Student: The target is an anti-sigma factor antagonist from Leptolyngbyaceae, and the binder is a nanobody. Residues are counted straight along each chain.
Target sequence: MVSANTTVQVLTPSGILDGTQAEEIRSQVDHALSAGATTLLMDLKDTTFVDSSGLGTLVSVLKKLRAQGGDMFVCSINPQVKMLFELTSMDQVFQIFKDREAFEISQ
Starting nanobody: QVQLQESGGGLVQAGGSLRLSCAASGSGVTLDFLTWYRQAPGKQREWVATMLIGDLAVYASSVEGRFTLSRDNAKNTVYLQMNSLKPEDTAVYYCNLFQGGGLYWGQGTQVTVSS

The predicted pose of the binder on its target:
Amino acid sequence: MVSANTTVQVLTPSGILDGTQAEEIRSQVDHALSAGATTLLMDLKDTTFVDSSGLGTLVSVLKKLRAQGGDMFVCSINPQVKMLFELTSMDQVFQIFKDREAFEISQ
Amino acid sequence: QVQLQESGGGLVQAGGSLRLSCAASGSGVTLDFLTWYRQAPGKQREWVATMLIGDLAVYASSVEGRFTLSRDNAKNTVYLQMNSLKPEDTAVYYCNLFQGGGLYWGQGTQVTVSS
């Protein structure tokens, strides 16, 4: 039996995470919250690059989740994304897992 | 070719307030991701707050609710308003900016909070 977890939703943006993806991500987050999600996982496995606008989108989502008593997590970041997070101190803002499996084990 | 200048530090009693400024100069400067750090004597540098795109900002848990970032794009300046200061806020405060593949630091400004 496959159990649906209505408190956790996973988003998997692909390619370049920039300002052009902000509306779609925000819409997906709003939908997840309306469906009762309290936890969001941003799985960046297929994300090759993040720019400053994309990073801002991730932070705005995190703040929205936390304002409603939930949380947002990140996993599967590549070396470019890791360096951006470290240089902007966003590695101290987000909790980051190696991959989706690591996140799921911790839950 | 970005230069950063902190100002506004000083001596203040516990519970008091200070406003720090980080003024950026150079061609093509953007204030997105301008970050404040602090370093107390004998301690590692500690992240304080980061200015994001627009008016979005994030704070370390130790300062959230007491410190507020704002920006004035016309002056290329980010402000750190520090309220309800505590002796443990005593440190040299630095701003930095990552832009164009380079990481730029200011010289630091001393904040001393007496009990």
All the structures here are computed, and each gain or loss in binding is a prediction, not a measurement.

Student: The first trial pairs two mutations in the second CDR, one of the nanobody's binding loops: I53P and L56R. The starting pose is too uncertain to say what Ile53 or Leu56 touches. Would you expect the pair to loosen this binder's hold on the target?

Tutor: Yes, it is predicted to loosen. The baseline, meaning the best design so far, remains the starting design. The new pose is just as unclear, so contacts explain nothing. One inference is that proline stiffens the loop while arginine puts a charge where a greasy side chain was, but the two effects can't be separated.

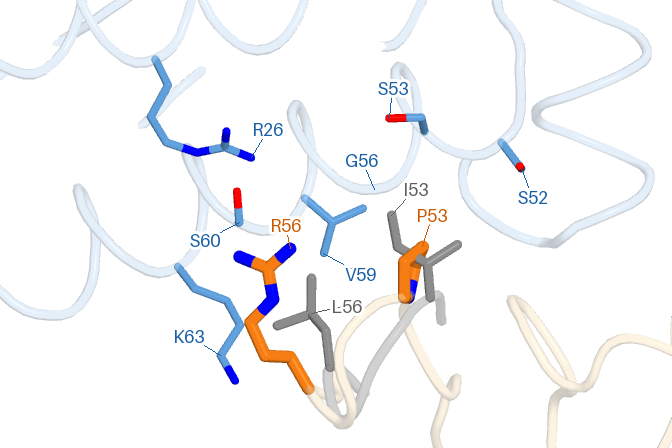
Close-up of I53P and L56R, with old side chains gray, new ones orange, and target residues Ser52, Ser53, Gly56, Val59, Ser60 and Lys63 among those in blue. Each close-up shows one of several predicted models, with close polar atoms joined by dashes; a bond that most other predictions lack is treated as absent in the text.

Student: Next come V58L, at the end of the second CDR, and F98Y, in the third. Again, the baseline gives no reliable contacts for Val58 or Phe98. Predict the consequence of this pair for target engagement.

Tutor: Probably weaker engagement, so the baseline stays. The model still can't place either residue with confidence. Leucine is larger than valine, and tyrosine adds a polar hydroxyl to phenylalanine's ring. Either could be the cause, and this trial doesn't tell us which.

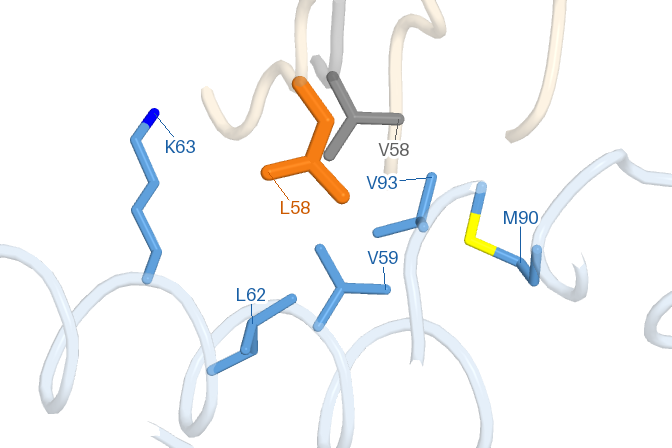
Close-up of V58L, with target residues Val59, Leu62, Lys63, Met90 and Val93.

Student: Now F33S in the first CDR, together with T50R in the second. What Phe33 and Thr50 do in the baseline is likewise unresolved. Were the binder to carry both, how would it fare against the target relative to the running best?

Tutor: Likely worse than the reference, by the prediction, so neither is kept. The contacts remain undefined. Serine gives up a large aromatic surface and arginine brings bulk and charge, so both are suspects.

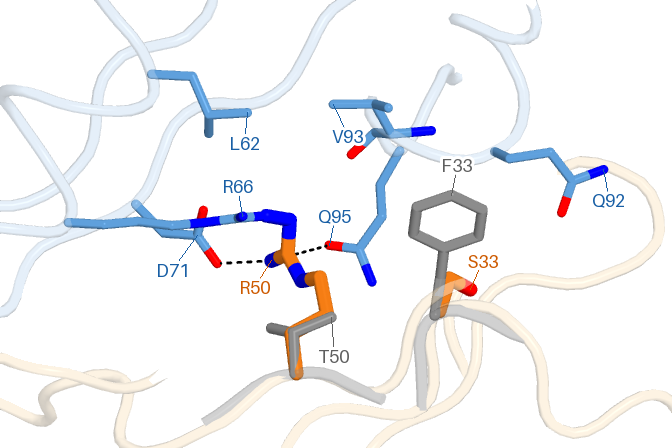
Close-up of F33S and T50R, the old binder laid onto the new pose, with target residues Leu62, Arg66, Asp71, Gln92, Val93 and Gln95.

Student: Position 33 could stay greasy instead: F33L, combined with L56R. The baseline contacts of Phe33 and Leu56 are still unknown. Does this pair weaken or strengthen binding to the target?

Tutor: It weakens binding, according to the prediction, and the baseline is unchanged. No trustworthy contacts appear. The charge at 56 may be to blame, since leucine keeps position 33 greasy, but that is only an inference from a paired trial.

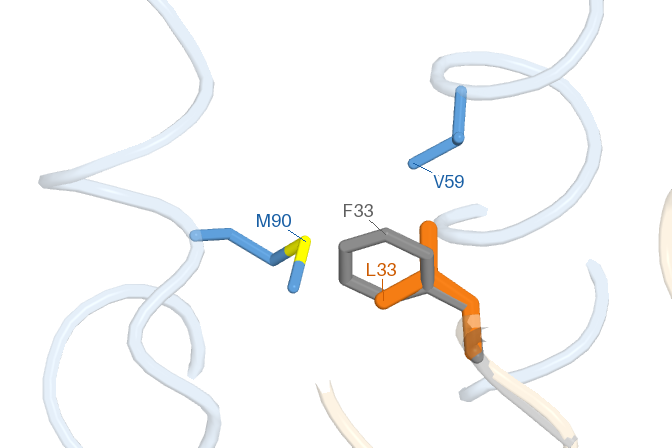
Close-up of F33L, the old binder laid onto the new pose, with target residues Val59 and Met90.

Student: Here is a single mutation, V58I. It adds just one carbon to a side chain whose baseline contacts can't be read. Can you please tell me, is the V58I variant better, worse, or the same as the running best for binding the target?

Tutor: Worse, as predicted, so Val58 stays. The pose doesn't show why. Isoleucine is as greasy as valine but larger, so limited room is a reasonable guess.

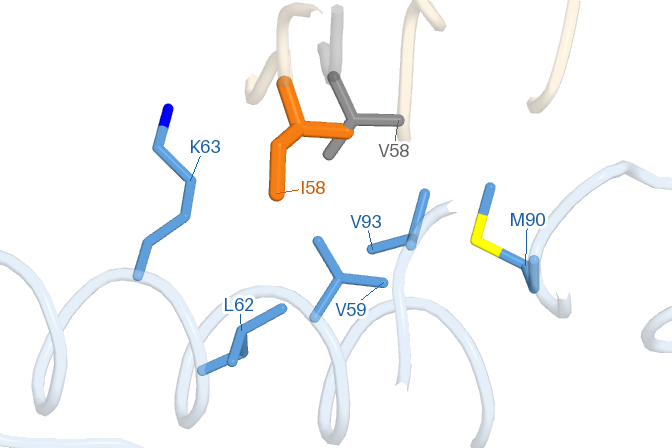
Close-up of V58I, with target residues Val59, Leu62, Lys63, Met90 and Val93.

Student: L52R is also a lone change in the second CDR, and Leu52 has no dependable contacts in the baseline. Would you expect L52R to loosen this binder's hold on the target?

Tutor: Yes, the hold is predicted to loosen, and Leu52 is retained. Contacts are again unavailable. The likely problem is swapping a greasy side chain for a long, charged one.

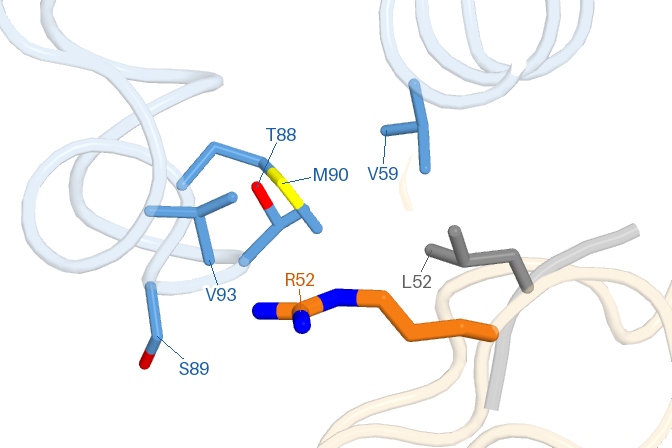
Close-up of L52R, with target residues Val59, Thr88, Ser89, Met90 and Val93.

Student: In the third CDR, F98I trades an aromatic ring for a smaller, branched side chain. The model can't say what Phe98 touches. Predict the consequence of F98I for target engagement.

Tutor: Probably no real change in engagement, so the baseline keeps Phe98. The new pose is no clearer. Both side chains are greasy, which may be why the swap is tolerated.

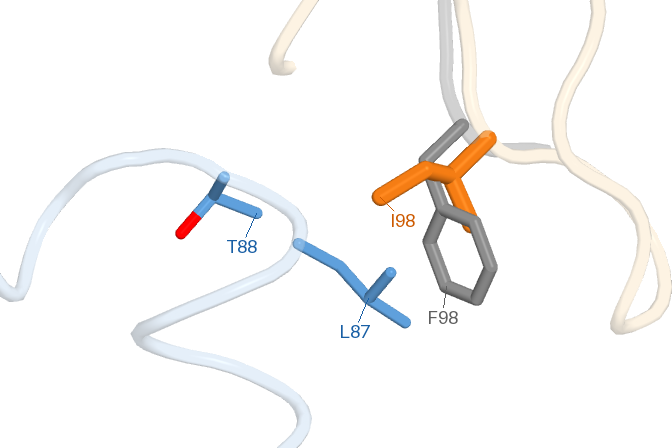
Close-up of F98I, with target residues Leu87 and Thr88.

Student: T50Y puts a large aromatic residue in place of a small polar one in the second CDR. Thr50's baseline contacts are undetermined. Were the binder to carry T50Y, how would it fare against the target relative to the running best?

Tutor: Likely worse than the reference, on the model's reckoning, and Thr50 stays. There are no firm contacts to consult, but tyrosine's much greater size is a plausible reason.

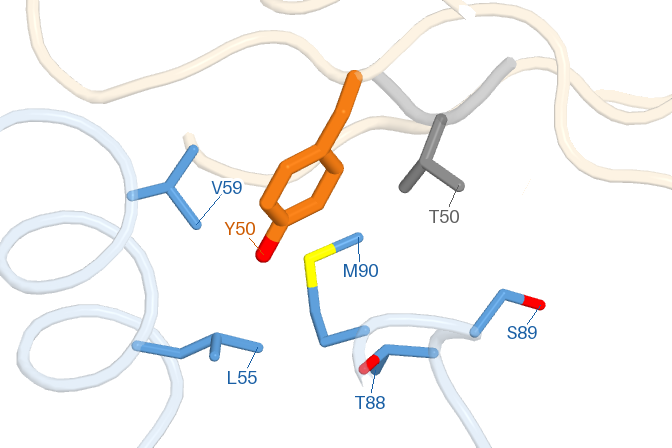
Close-up of T50Y, with target residues Leu55, Val59, Thr88, Ser89 and Met90.

Student: L52H and L56I come together, both in the second CDR, and both replace leucines whose contacts the baseline leaves open. Does this pair weaken or strengthen binding to the target?

Tutor: Neither; binding is predicted to hold about steady, and the baseline is not replaced. This time contacts do emerge: the binder's His52 rests against target Gly56, and its Ile56 against target Ser60 and Lys63. Isoleucine keeps position 56 greasy, which may help, though the pair hides what each change does.

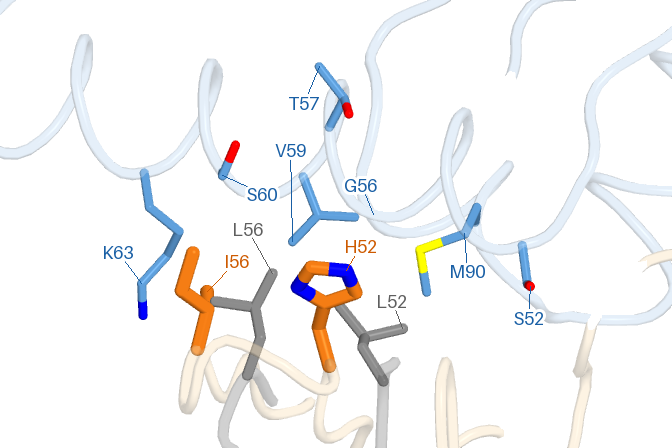
Close-up of L52H and L56I, with target residues Ser52, Gly56, Thr57, Val59, Ser60, Lys63 and Met90.

Student: V58L returns, now with I53T. From the baseline pose, we can't tell what Ile53 or Val58 touches. Can you please tell me, is this variant better, worse, or the same as the running best for binding the target?

Tutor: Worse, by prediction, and neither mutation is adopted. The pose stays uncertain. Threonine is more polar than isoleucine, and leucine is bulkier than valine; either or both could matter.

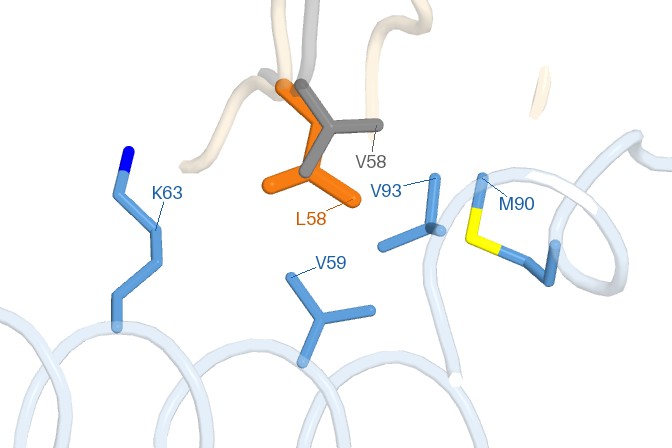
Close-up of V58L, with target residues Val59, Lys63, Met90 and Val93.

Student: F98S alone replaces the aromatic ring in the third CDR with a small polar side chain. Phe98 still lacks a reliable set of contacts. Would you expect F98S to loosen this binder's hold on the target?

Tutor: Yes, it is expected to loosen, so Phe98 remains. With no clear contacts to compare, the best inference is that serine gives up greasy surface that isoleucine preserved.

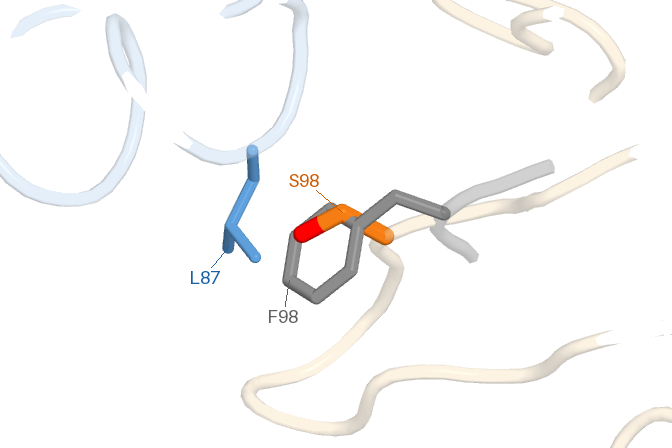
Close-up of F98S, with target residue Leu87.

Student: Now T50I and L56N, which make position 50 greasy and position 56 polar. The baseline pose settles the contacts of neither original residue. Predict the consequence of the pair for target engagement.

Tutor: Probably weaker engagement, so both originals stay. The contacts stay unclear. Asparagine's polarity at 56 and the loss of threonine's hydroxyl at 50 are both possible causes.

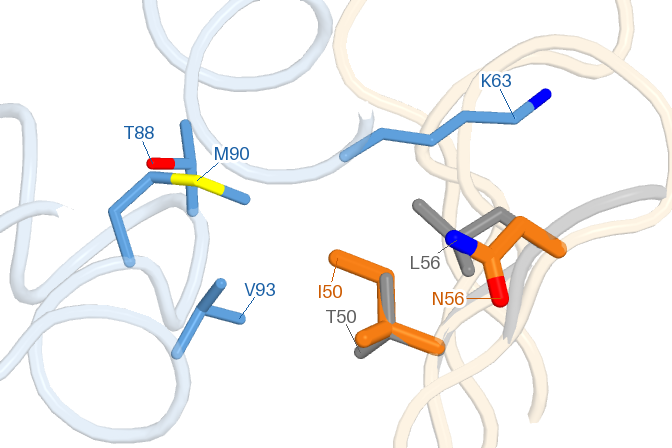
Close-up of T50I and L56N, the old binder laid onto the new pose, with target residues Lys63, Thr88, Met90 and Val93.

Student: Two mutations in the third CDR come next: F98L and G102A. The baseline tells us nothing firm about what Phe98 or Gly102 contacts. Were the binder to carry both, how would it fare against the target relative to the running best?

Tutor: Likely far better than the reference, the prediction says, so both mutations enter the baseline. Leu98 now makes light contact with target Leu84 and Thr88, while Ala102 has no lasting contact. A greasy leucine beside target Leu84 makes chemical sense, but such light contact hardly accounts for a large gain, and the credit can't be divided.

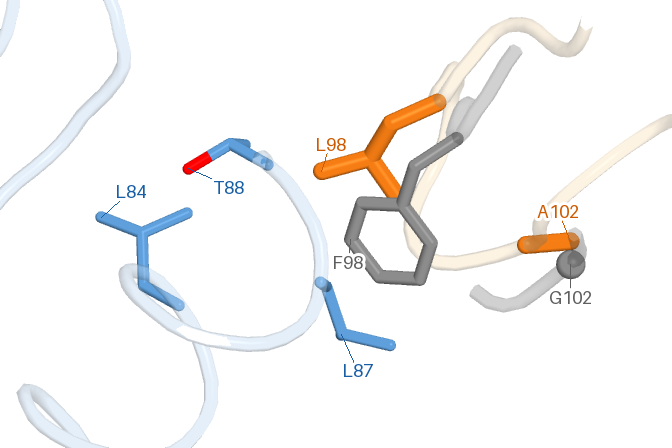
Close-up of F98L and G102A, with target residues Leu84, Leu87 and Thr88.

Student: From that new baseline, L98F restores the starting residue while A102R adds a large charged one. Leu98 lightly touches target Leu84 and Thr88; Ala102 holds nothing steadily. Does this pair weaken or strengthen binding to the target?

Tutor: It weakens binding, and by a wide margin in the prediction. Leu98 and Ala102 stay. The pose becomes unreliable again, so contacts can't say why. Arginine's size and charge may not suit position 102, but the change at 98 could also contribute.

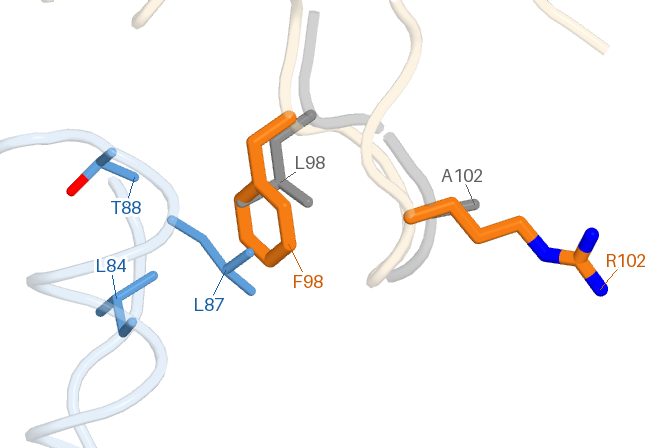
Close-up of L98F and A102R, with target residues Leu84, Leu87 and Thr88.

Student: L56H and L98W alter two binding loops at once. In the baseline, Leu56 packs against target Ser60, and Leu98 lightly touches target Leu84 and Thr88. Can you please tell me, is this variant better, worse, or the same as the running best for binding the target?

Tutor: Much worse, as predicted, so both leucines are kept. Neither new residue has a dependable position. Histidine is more polar than leucine and tryptophan is far bulkier, so both are candidates, with no way to choose between them here.

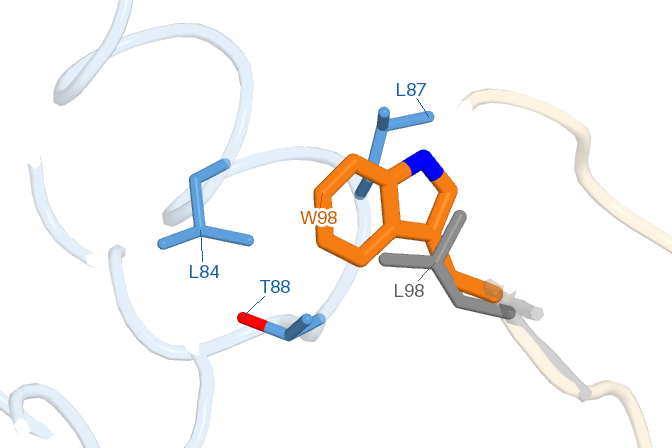
Close-up of L98W, with target residues Leu84, Leu87 and Thr88.

Student: F33Y is a single change in the first CDR. Phe33 now has readable contacts, packing on target Ser52, Leu55 and Thr88. Would you expect F33Y to loosen this binder's hold on the target?

Tutor: No, the hold is predicted to be about the same, so Phe33 stays in the baseline. Tyr33 keeps all three contacts, and its side chain adds a hydrogen bond to the backbone of target Ser52. That extra bond doesn't register as a gain, and the contacts don't explain why.

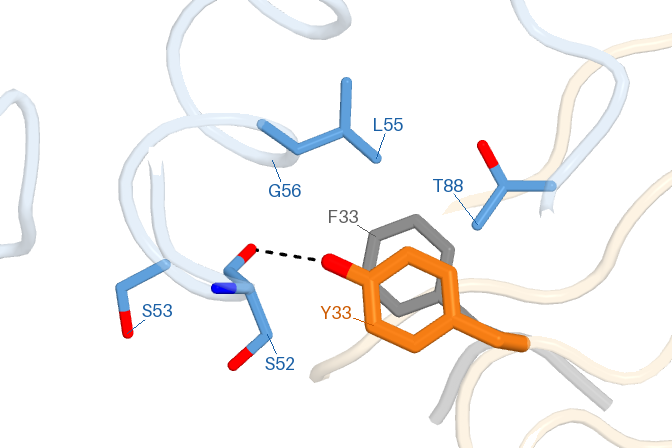
Close-up of F33Y, with target residues Ser52, Ser53, Leu55, Gly56 and Thr88.

Student: Next, L52I and A57I, both in the second CDR. Leu52 packs on target Val59, and Ala57 makes a backbone hydrogen bond to target Lys63. Predict the consequence of this pair for target engagement.

Tutor: Probably stronger engagement, so both join the baseline. Ile52 still packs on target Val59 and now reaches Met90 too, while Ile57 keeps the backbone bond to Lys63. The binder's Leu56 also gains contact with target Gly56. Extra greasy contact at 52 is a sensible reason, though Ile57 may contribute as well.

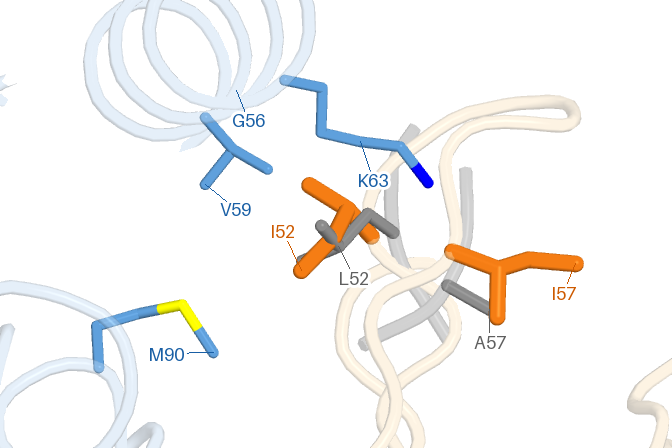
Close-up of L52I and A57I, with target residues Gly56, Val59, Lys63 and Met90.

Student: F33L is back, this time alone and on the improved baseline, where Phe33 packs on target Ser52, Leu55 and Thr88. Were the binder to carry F33L, how would it fare against the target relative to the running best?

Tutor: Likely better than the reference, by prediction, and Leu33 is carried forward. It keeps Ser52 and Thr88 but gives up Leu55, which the binder's Ile52 picks up. Thr50 gains a side-chain hydrogen bond to the backbone of target Thr88, and Leu98 now packs on target Leu87. In exchange, Leu56 loses Ser60 and Leu103 loses its packing on Leu87. Perhaps the smaller leucine lets the neighbors settle better.

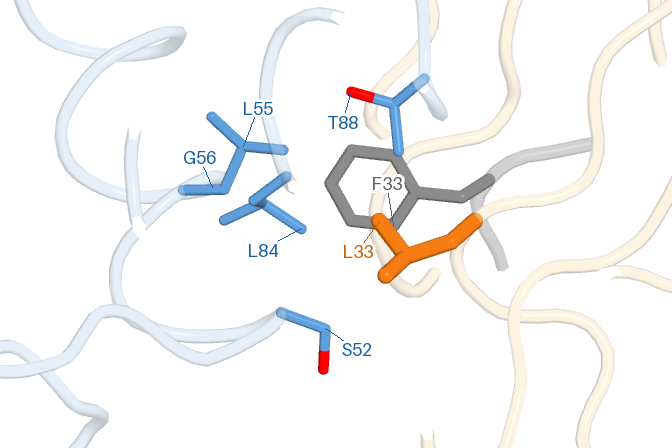
Close-up of F33L, with target residues Ser52, Leu55, Gly56, Leu84 and Thr88.

Student: I57Q in the second CDR is paired with L103Y in the third. Ile57 makes its backbone hydrogen bond to target Lys63, and Leu103 only grazes target Leu87. Does this pair weaken or strengthen binding to the target?

Tutor: It weakens binding, and the predicted drop is large, so Ile57 and Leu103 stay. Yet Gln57 keeps the backbone bond, and Tyr103 packs on target Leu87 and hydrogen-bonds to its backbone. What disappears is Thr50's bond to target Thr88. That loss may matter, but it hardly explains so large a drop.

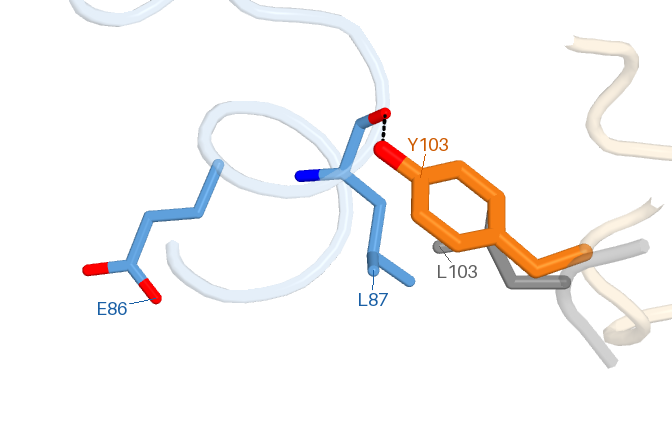
Close-up of L103Y, with target residues Glu86 and Leu87.

Student: So which design comes out on top overall?

Tutor: The one carrying F33L, L52I, A57I, F98L and G102A. It is predicted to bind far better than the starting design, and its modelled interface is now confident.
Best design: QVQLQESGGGLVQAGGSLRLSCAASGSGVTLDLLTWYRQAPGKQREWVATMIIGDLIVYASSVEGRFTLSRDNAKNTVYLQMNSLKPEDTAVYYCNLLQGGALYWGQGTQVTVSS

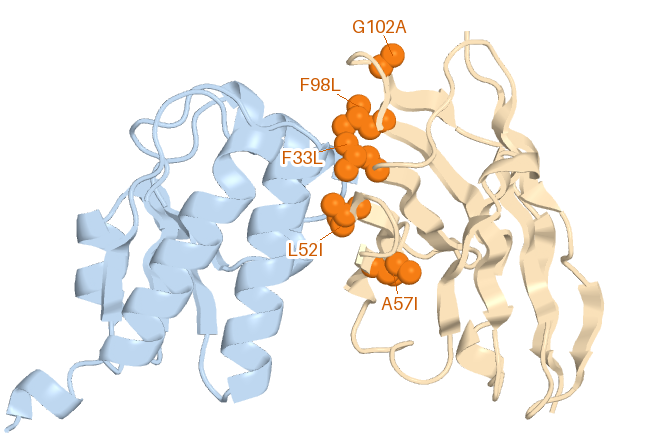
The whole final complex, with the target pale blue, the binder pale orange, and side chains that differ from the start shown as orange spheres.

Student: What does this target want from a binder, then?

Tutor: The predictions favor a mostly greasy surface against the target's helices, centered on the second CDR. At position 52, isoleucine packs on target Leu55, Val59 and Met90; arginine there, tested alone, is disfavored. Position 56 also seems to want a greasy residue, since Leu56 packs on Gly56, Val59 and Lys63, but its polar and charged replacements were only tried in pairs. Val58, against Met90 and Val93, is best left small: isoleucine alone is predicted to hurt.

Student: And the positions around those?

Tutor: Thr50 is worth keeping for its bond to the backbone of Thr88 and its packing on Met90; tyrosine alone is disfavored there. Position 57 bonds to Lys63 through its own backbone, so the value of its side chain is less certain. Ile53 packs on Ser53, and both its replacements sat in weaker pairs. Leucine suits position 33, at least in the improved design, where it contacts Ser52 and Thr88.

Student: What about the third CDR and the framework?

Tutor: Position 98 favors a greasy side chain of moderate size. Leucine, which packs on Leu87, is in the best design, while serine alone is predicted to weaken binding. Small Ala102 looks safer than arginine, though both arrived with changes at 98. In the framework, Tyr37 bonds to and packs on Ser89, and Trp47 packs on Ser89, Gln92 and Val93. Neither was varied, so keeping them is the cautious choice. Above all, the predictions advise against putting charge at 52 or extra bulk at 50 and 58.